# Nanobody design against a Metallosphaera signal-transduction protein

Target, a Metallosphaera signal-transduction protein or one domain of it: MKLINNLKVSKVLITGPDTKVSDLLKTMTENSISIAIVSDGKVLGTVSKERLEKIERPEEPVSQFINENVITVTGDEDSLYLLSLLLKNKLDCLVLTKRNKILGALTLSDLLYSIQKRAELS

Starting nanobody, numbered sequentially rather than by an antibody scheme: QVQLQESGGGLVQAGGSLRLSCKASGITISSGVMTWYRQAPGKERELVALIFPNGLTATVDSVKGRFTISRDNVQNTVYLEMNNLKPEDTAVYYCNAFDWPSNVHYWGQGTQVTVSS

Predicted starting complex, target first:
């Protein structure tokens, strides 16, 4: 489990826009990765493994199926705010960056886990 | 001052349904984040679902599609509708209110849900 500023962070796979859905899904499955970032030198979009599993044309390039609405965050933000941001924008993830470096992604599961840890449970 | 009272728990067969209620006093449920947690014997308390002031909701993956959080602002009550219950859902269920201005969590006493196979 990866924590940054007390946030649980998902590892991401960075791939090119021409990568086939089937190849990307295989690599994500083999490495237990749930989020891919599609980039051609700059971030074009994101896609979740869950969405890729529902695509009926696995030979097509992944660029056809990405969410181009990429929201980047630094991890200094409050976890409840981050969860609200994710839900309002109907995103599979927020992209965690610092100093122009991608550190990972924040999924719904990551943010719920982080909120749970913040609450006083004993 | 602030009080949260859970109700609606009980014994149910697997595949059954229950609706939990959390009636609040001393706070307005639409002004903060309301959350359901559960704690099974020998396990840590875990988040189940939450509802934001604007009505957005989130649920954990293990109950997605089976549990629904909702609220009635007139009755100042939060609900957890639990469908297709499984033995692993057996736990004490707690209502939680997060008051953002004070950064304080308020807890109810819990209600037992037992799902038999």

All structures and binding effects here are computed predictions, not laboratory measurements.

## 1. Leu50Ile/Leu56Lys

Problem: Is this CDR2 mutant predicted to bind worse than the starting nanobody?

Solution: Yes, worse. The changes move a side-chain branch and add a positive charge, but neither design is placed reliably on the target, so contacts cannot explain the decline. The start remains the current lead.

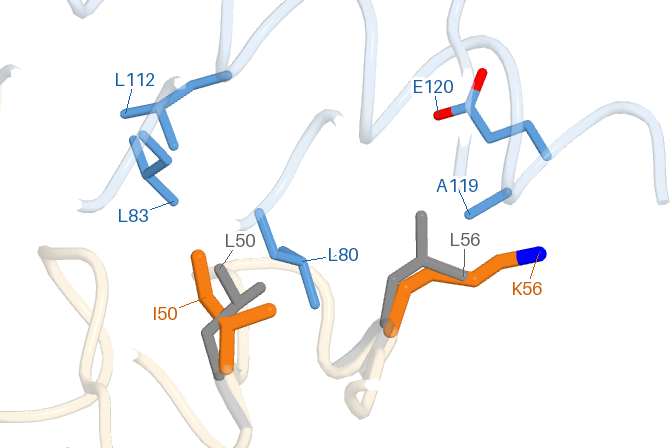
Leu50Ile/Leu56Lys near target Leu80, Leu83 and Leu112, with the old binder overlaid on the new pose (old side chains gray, new orange, target blue). Throughout, dashed lines are the polar contacts of just the one model drawn; some don't hold up in repeat predictions, and the text doesn't count them.

## 2. Asn103Tyr

Problem: Is this CDR3 change predicted to favour binding?

Solution: Yes, strongly, and the mutant becomes the current lead. The nanobody now has a credible pose, yet Tyr103 makes no lasting contact with the target. The ring may act indirectly, perhaps by shaping the loop.

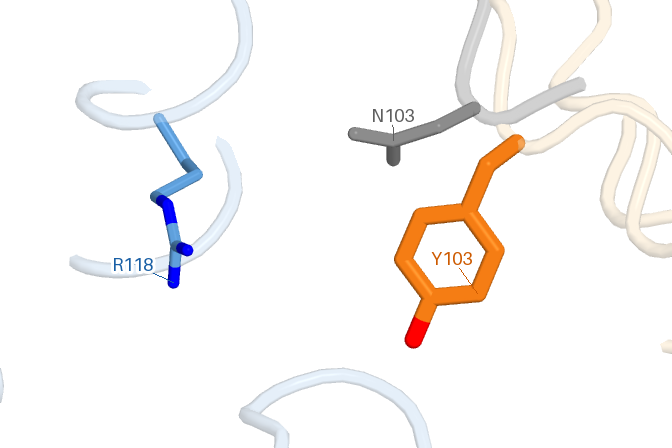
Asn103Tyr with target Arg118.

## 3. Val33Ile/Phe98Trp

Problem: What is the expected binding effect of these CDR1 and CDR3 changes?

Solution: Decline, and a large one. In the current lead, Val33 and Phe98 both rest against target Leu80, while the mutant has no dependable pose. Both replacements are larger and may crowd that leucine, though neither can be blamed individually.

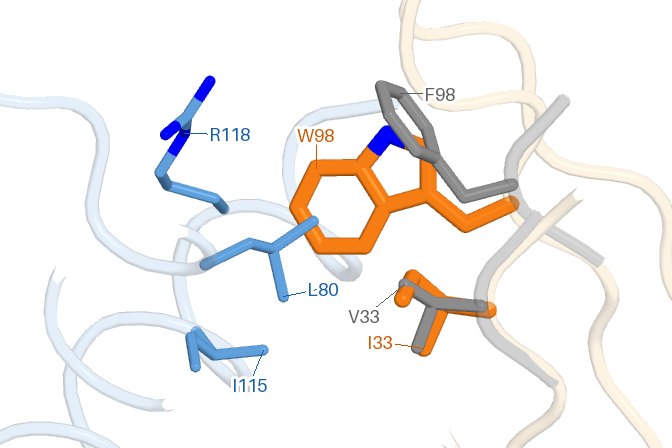
Val33Ile/Phe98Trp with target Leu80, Ile115 and Arg118.

## 4. His105Asn

Problem: Will this CDR3 mutant bind worse in the prediction?

Solution: Yes, much worse. His105 lies against target Ser122, and with the smaller asparagine the nanobody's placement becomes uncertain. The current lead may depend on the ring's contact at this stage.

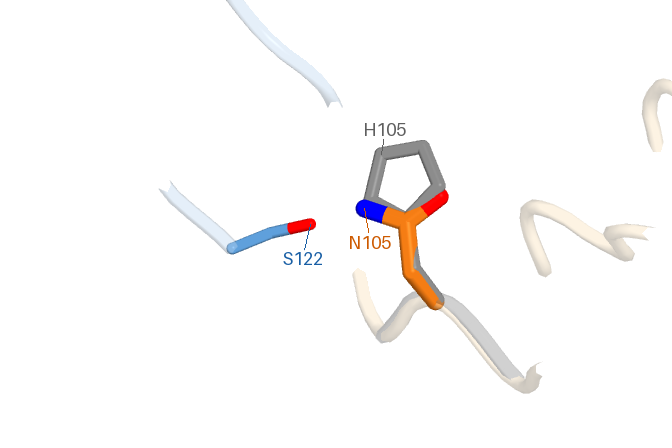
His105Asn overlaid on the earlier pose, with target Ser122.

## 5. Phe52Leu

Problem: Could you say whether this CDR2 change is computed to be favourable?

Solution: No, it is strongly unfavourable. Phe52 covers target Leu80, Leu83, Ser84 and Leu87, a mostly hydrophobic helical patch, and the mutant loses its defined pose. In this background, leucine may offer too little surface to hold the nanobody there.

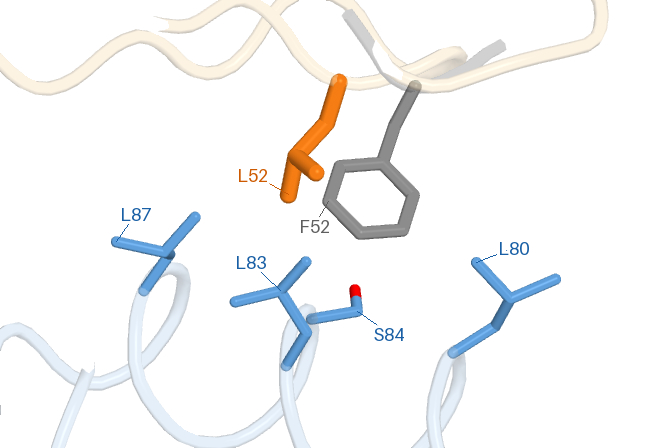
Phe52Leu with target Leu80, Leu83, Ser84 and Leu87.

## 6. Val33Thr/Trp100Tyr

Problem: Which word describes the predicted binding effect of these CDR1 and CDR3 changes?

Solution: Improvement, so this mutant becomes the current lead. Threonine, similar to valine in shape but more polar, keeps the contact with target Leu80. Tyr100 only grazes that leucine, where tryptophan sat firmly against it. Less bulk may help, but the credit belongs to the pair.

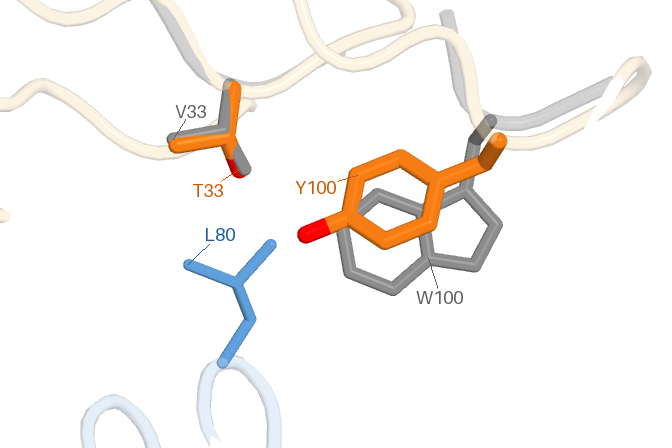
Val33Thr/Trp100Tyr with target Leu80.

## 7. Phe52Tyr/Leu56Val

Problem: Is this CDR2 mutant expected to bind worse?

Solution: Yes, far worse. Phe52 spans the target's Leu80 to Leu87 patch and Leu56 meets target Leu87 and Lys88, whereas the mutant cannot be positioned with confidence. The added hydroxyl may suit the greasy patch poorly, or valine may be too short.

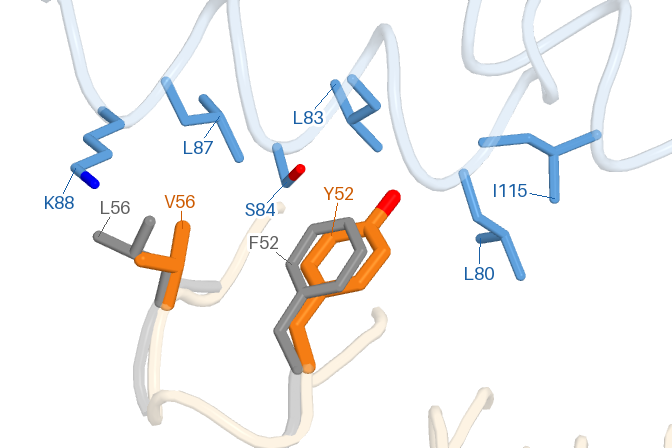
Phe52Tyr/Leu56Val overlaid on the earlier pose, with target Leu80, Leu83, Ser84, Leu87 and Lys88.

## 8. Phe52Leu/Ala58Arg

Problem: Do the predictions count these CDR2 changes as favourable for binding?

Solution: No, strongly unfavourable, and the pose shifts. Residue 52 leaves its patch for target Ile115. Ala58 only brushed target Leu83, Leu87, Leu108 and Leu112, while Arg58 meets Met1 and Leu80 and forms a salt bridge with Asp78. A long, charged side chain probably fits badly among the four leucines, although the changes are tested together.

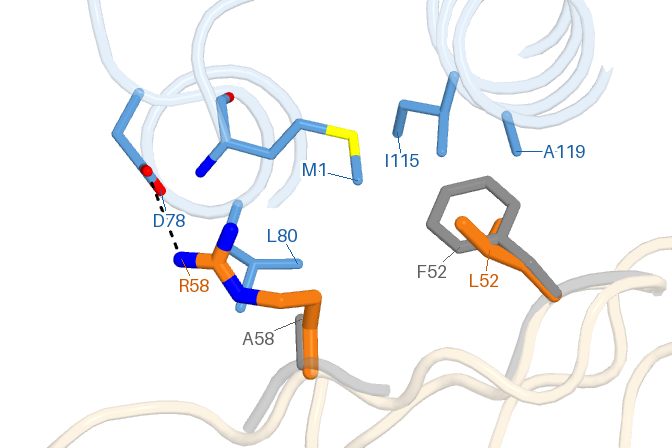
Phe52Leu/Ala58Arg with target Met1, Asp78, Leu80 and Ile115, the old binder overlaid on the new pose.

## 9. Phe98Lys

Problem: What is the modelled binding consequence of this CDR3 change?

Solution: Decline, a steep one. Phe98 presses against target Leu80, and with lysine no reliable pose remains. A flexible, charged side chain is probably a poor substitute for a ring beside this hydrophobic residue.

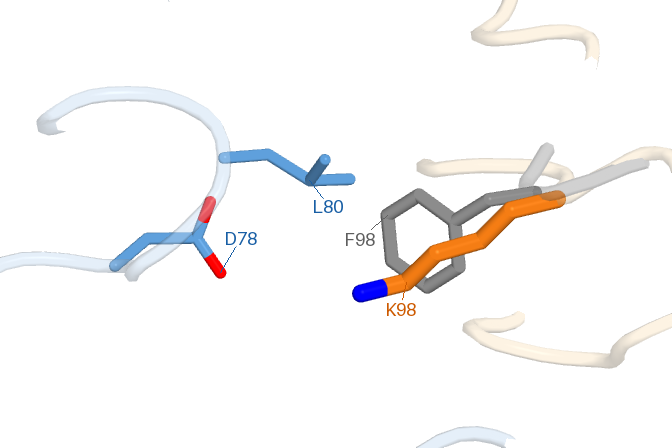
Phe98Lys with target Asp78 and Leu80.

## 10. Phe52Leu

Problem: With Thr33 and Tyr100 now in the nanobody, is this CDR2 mutant predicted to bind worse?

Solution: No, better, and it becomes the current lead. Of phenylalanine's four target partners, Leu52 keeps only Ser84, but nanobody Leu50 and Ala58 gain contact with target Leu112. The smaller residue may let CDR2 settle closer there. The same change was very harmful in mutant 5, so its effect depends on the Val33Thr/Trp100Tyr background.

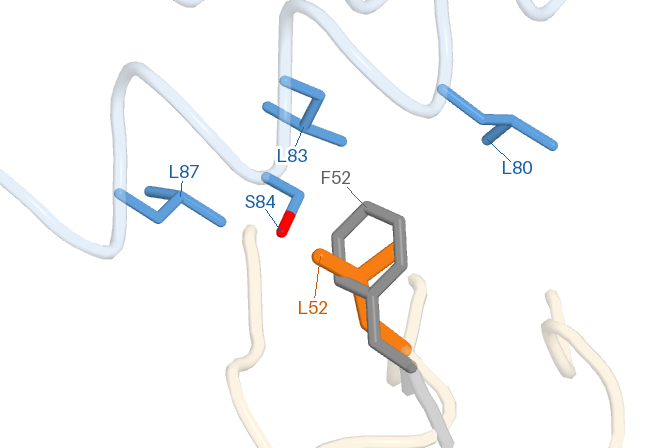
Phe52Leu with target Leu80, Leu83, Ser84 and Leu87.

## 11. Ile29Val

Problem: Would this CDR1 change be favourable for predicted binding?

Solution: It is about neutral. Neither residue stays in contact with the target, so losing one carbon probably matters little. The current lead keeps Ile29.

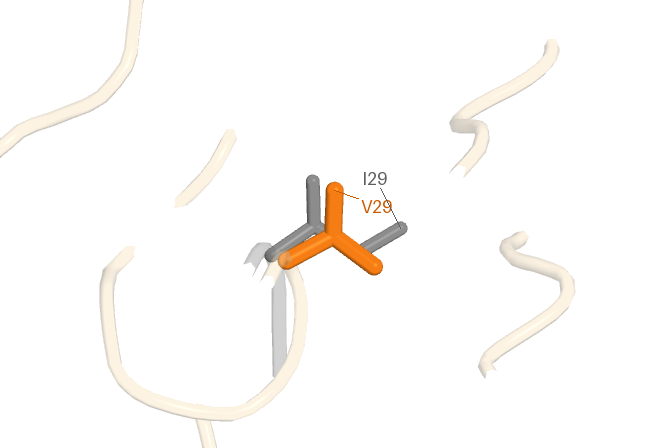
Ile29Val, with no target residue close enough to draw.

## 12. Leu56Gln/Ala58Ile

Problem: Briefly, what binding effect is computed for these CDR2 changes?

Solution: Essentially none, although the pose differs. Residue 56 gives up target Leu87 and Lys88 and just skims Leu80, while residue 58 trades target Leu112 for Leu83 and Leu87. Isoleucine's hydrophobic contacts may offset those lost with glutamine. The current lead stands.

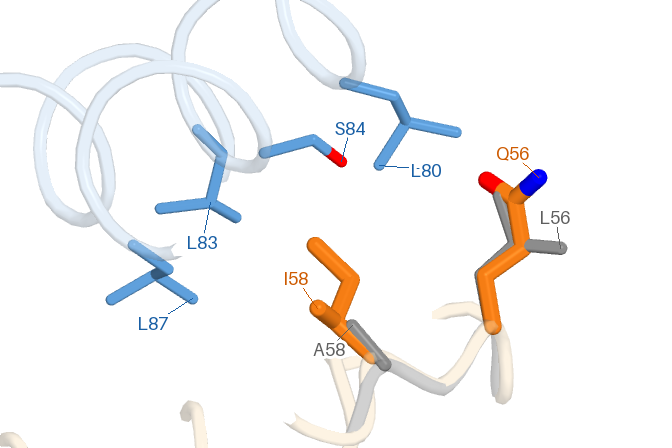
Leu56Gln/Ala58Ile with target Leu80, Leu83, Ser84 and Leu87, the old binder overlaid on the new pose.

## 13. Leu56Phe

Problem: Is this CDR2 mutant going to bind worse in the model?

Solution: Yes, far worse. Phenylalanine meets target Leu87 and Lys88 just as leucine does, so the contacts do not explain the drop. The larger, rigid ring may simply fit less well.

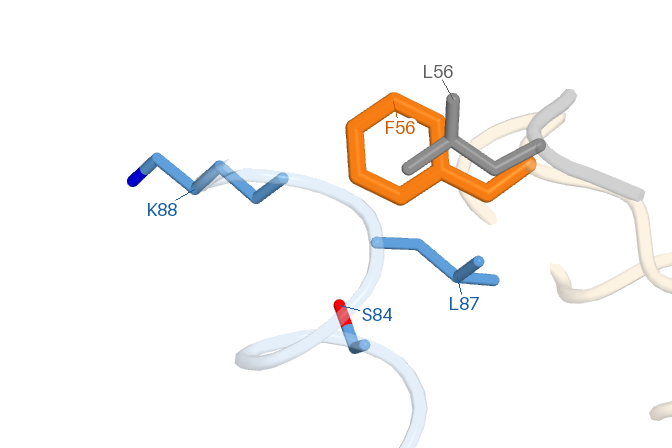
Leu56Phe with target Ser84, Leu87 and Lys88.

## 14. His105Asn

Problem: In the current lead, is this CDR3 change predicted to be favourable?

Solution: Neither favourable nor harmful, so His105 stays. Histidine lies against target Ala119 and Ser122. Asparagine instead hydrogen-bonds to Ser122, and nanobody Phe98 picks up target Arg118. These gains may balance the lost ring, and the interface may now be sturdier than when mutant 4 made the same change.

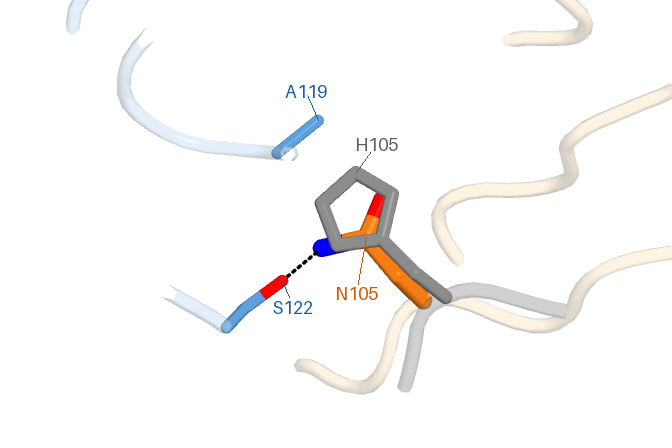
His105Asn with target Ala119 and Ser122.

## 15. Thr28Ile

Problem: What word sums up the expected binding effect of this CDR1 change?

Solution: Negligible. Position 28 has no persistent target contact with either residue, so the extra hydrophobic surface appears to go unused. The current lead keeps Thr28.

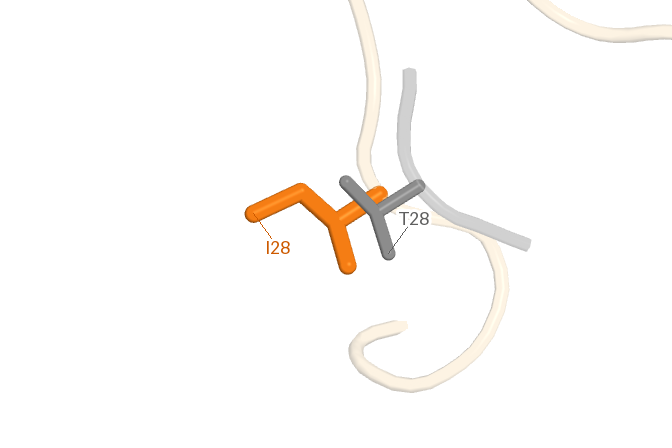
Thr28Ile, with no target residue near enough to show.

## 16. Leu50Phe/Thr57Asp

Problem: Do the predictions have this CDR2 mutant binding worse?

Solution: Yes, much worse. Leu50 nestles against target Leu83 and Leu112 and Thr57 lightly touches target Leu87, but the mutant has no trustworthy pose. Either the ring's bulk or a negative charge beside leucine could be responsible, so both changes are dropped.

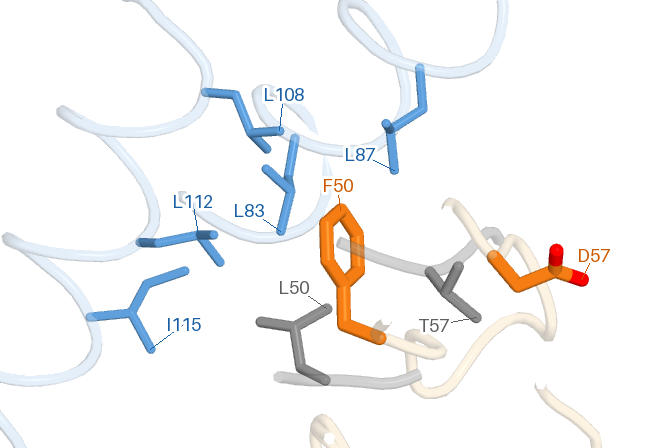
Leu50Phe/Thr57Asp with target Leu83, Leu87, Leu108 and Leu112.

## The final design

The best design is mutant 10, carrying Val33Thr/Phe52Leu/Trp100Tyr/Asn103Tyr. It is predicted to bind far better than the start, with moderate confidence in its interface.

Final sequence: QVQLQESGGGLVQAGGSLRLSCKASGITISSGTMTWYRQAPGKERELVALILPNGLTATVDSVKGRFTISRDNVQNTVYLEMNNLKPEDTAVYYCNAFDYPSYVHYWGQGTQVTVSS

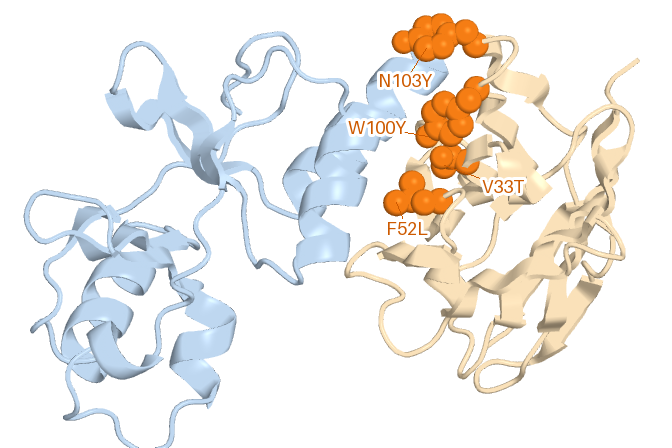
The final complex, with the target pale blue, the nanobody pale orange and side chains that differ from the start as orange spheres.

## What this target wants

The predictions favour moderately sized, uncharged side chains against the target's leucine-rich helices. Nanobody Thr33, Phe98 and Tyr100 gather around target Leu80. In CDR2, Leu50 meets target Leu83 and Leu112, Leu52 meets Ser84, Leu56 meets Leu87 and Lys88, and the small Ala58 meets Leu112. Leucine is preferred at 52 only once Thr33 and Tyr100 are present.

At the target's C-terminal end, Ser122 accepts histidine or, in the final background, asparagine at nanobody position 105. The framework adds contacts that no change tests: Tyr37 with target Gln116, Leu47 with Ile115 and Gln116 (including a backbone hydrogen bond), and Trp107 with Ala119. Nanobody Glu44 forms a salt bridge with target Lys117 but sits near the like-charged Glu120.

The predictions also favour keeping Tyr103, despite its lack of steady contact, and are indifferent to the changes tried at 28 and 29. They disfavour lysine at 98 and phenylalanine at 56. On evidence from paired changes only, they also discourage extra bulk at 33, 50 and 98, tyrosine at 52, and charge at 56 to 58.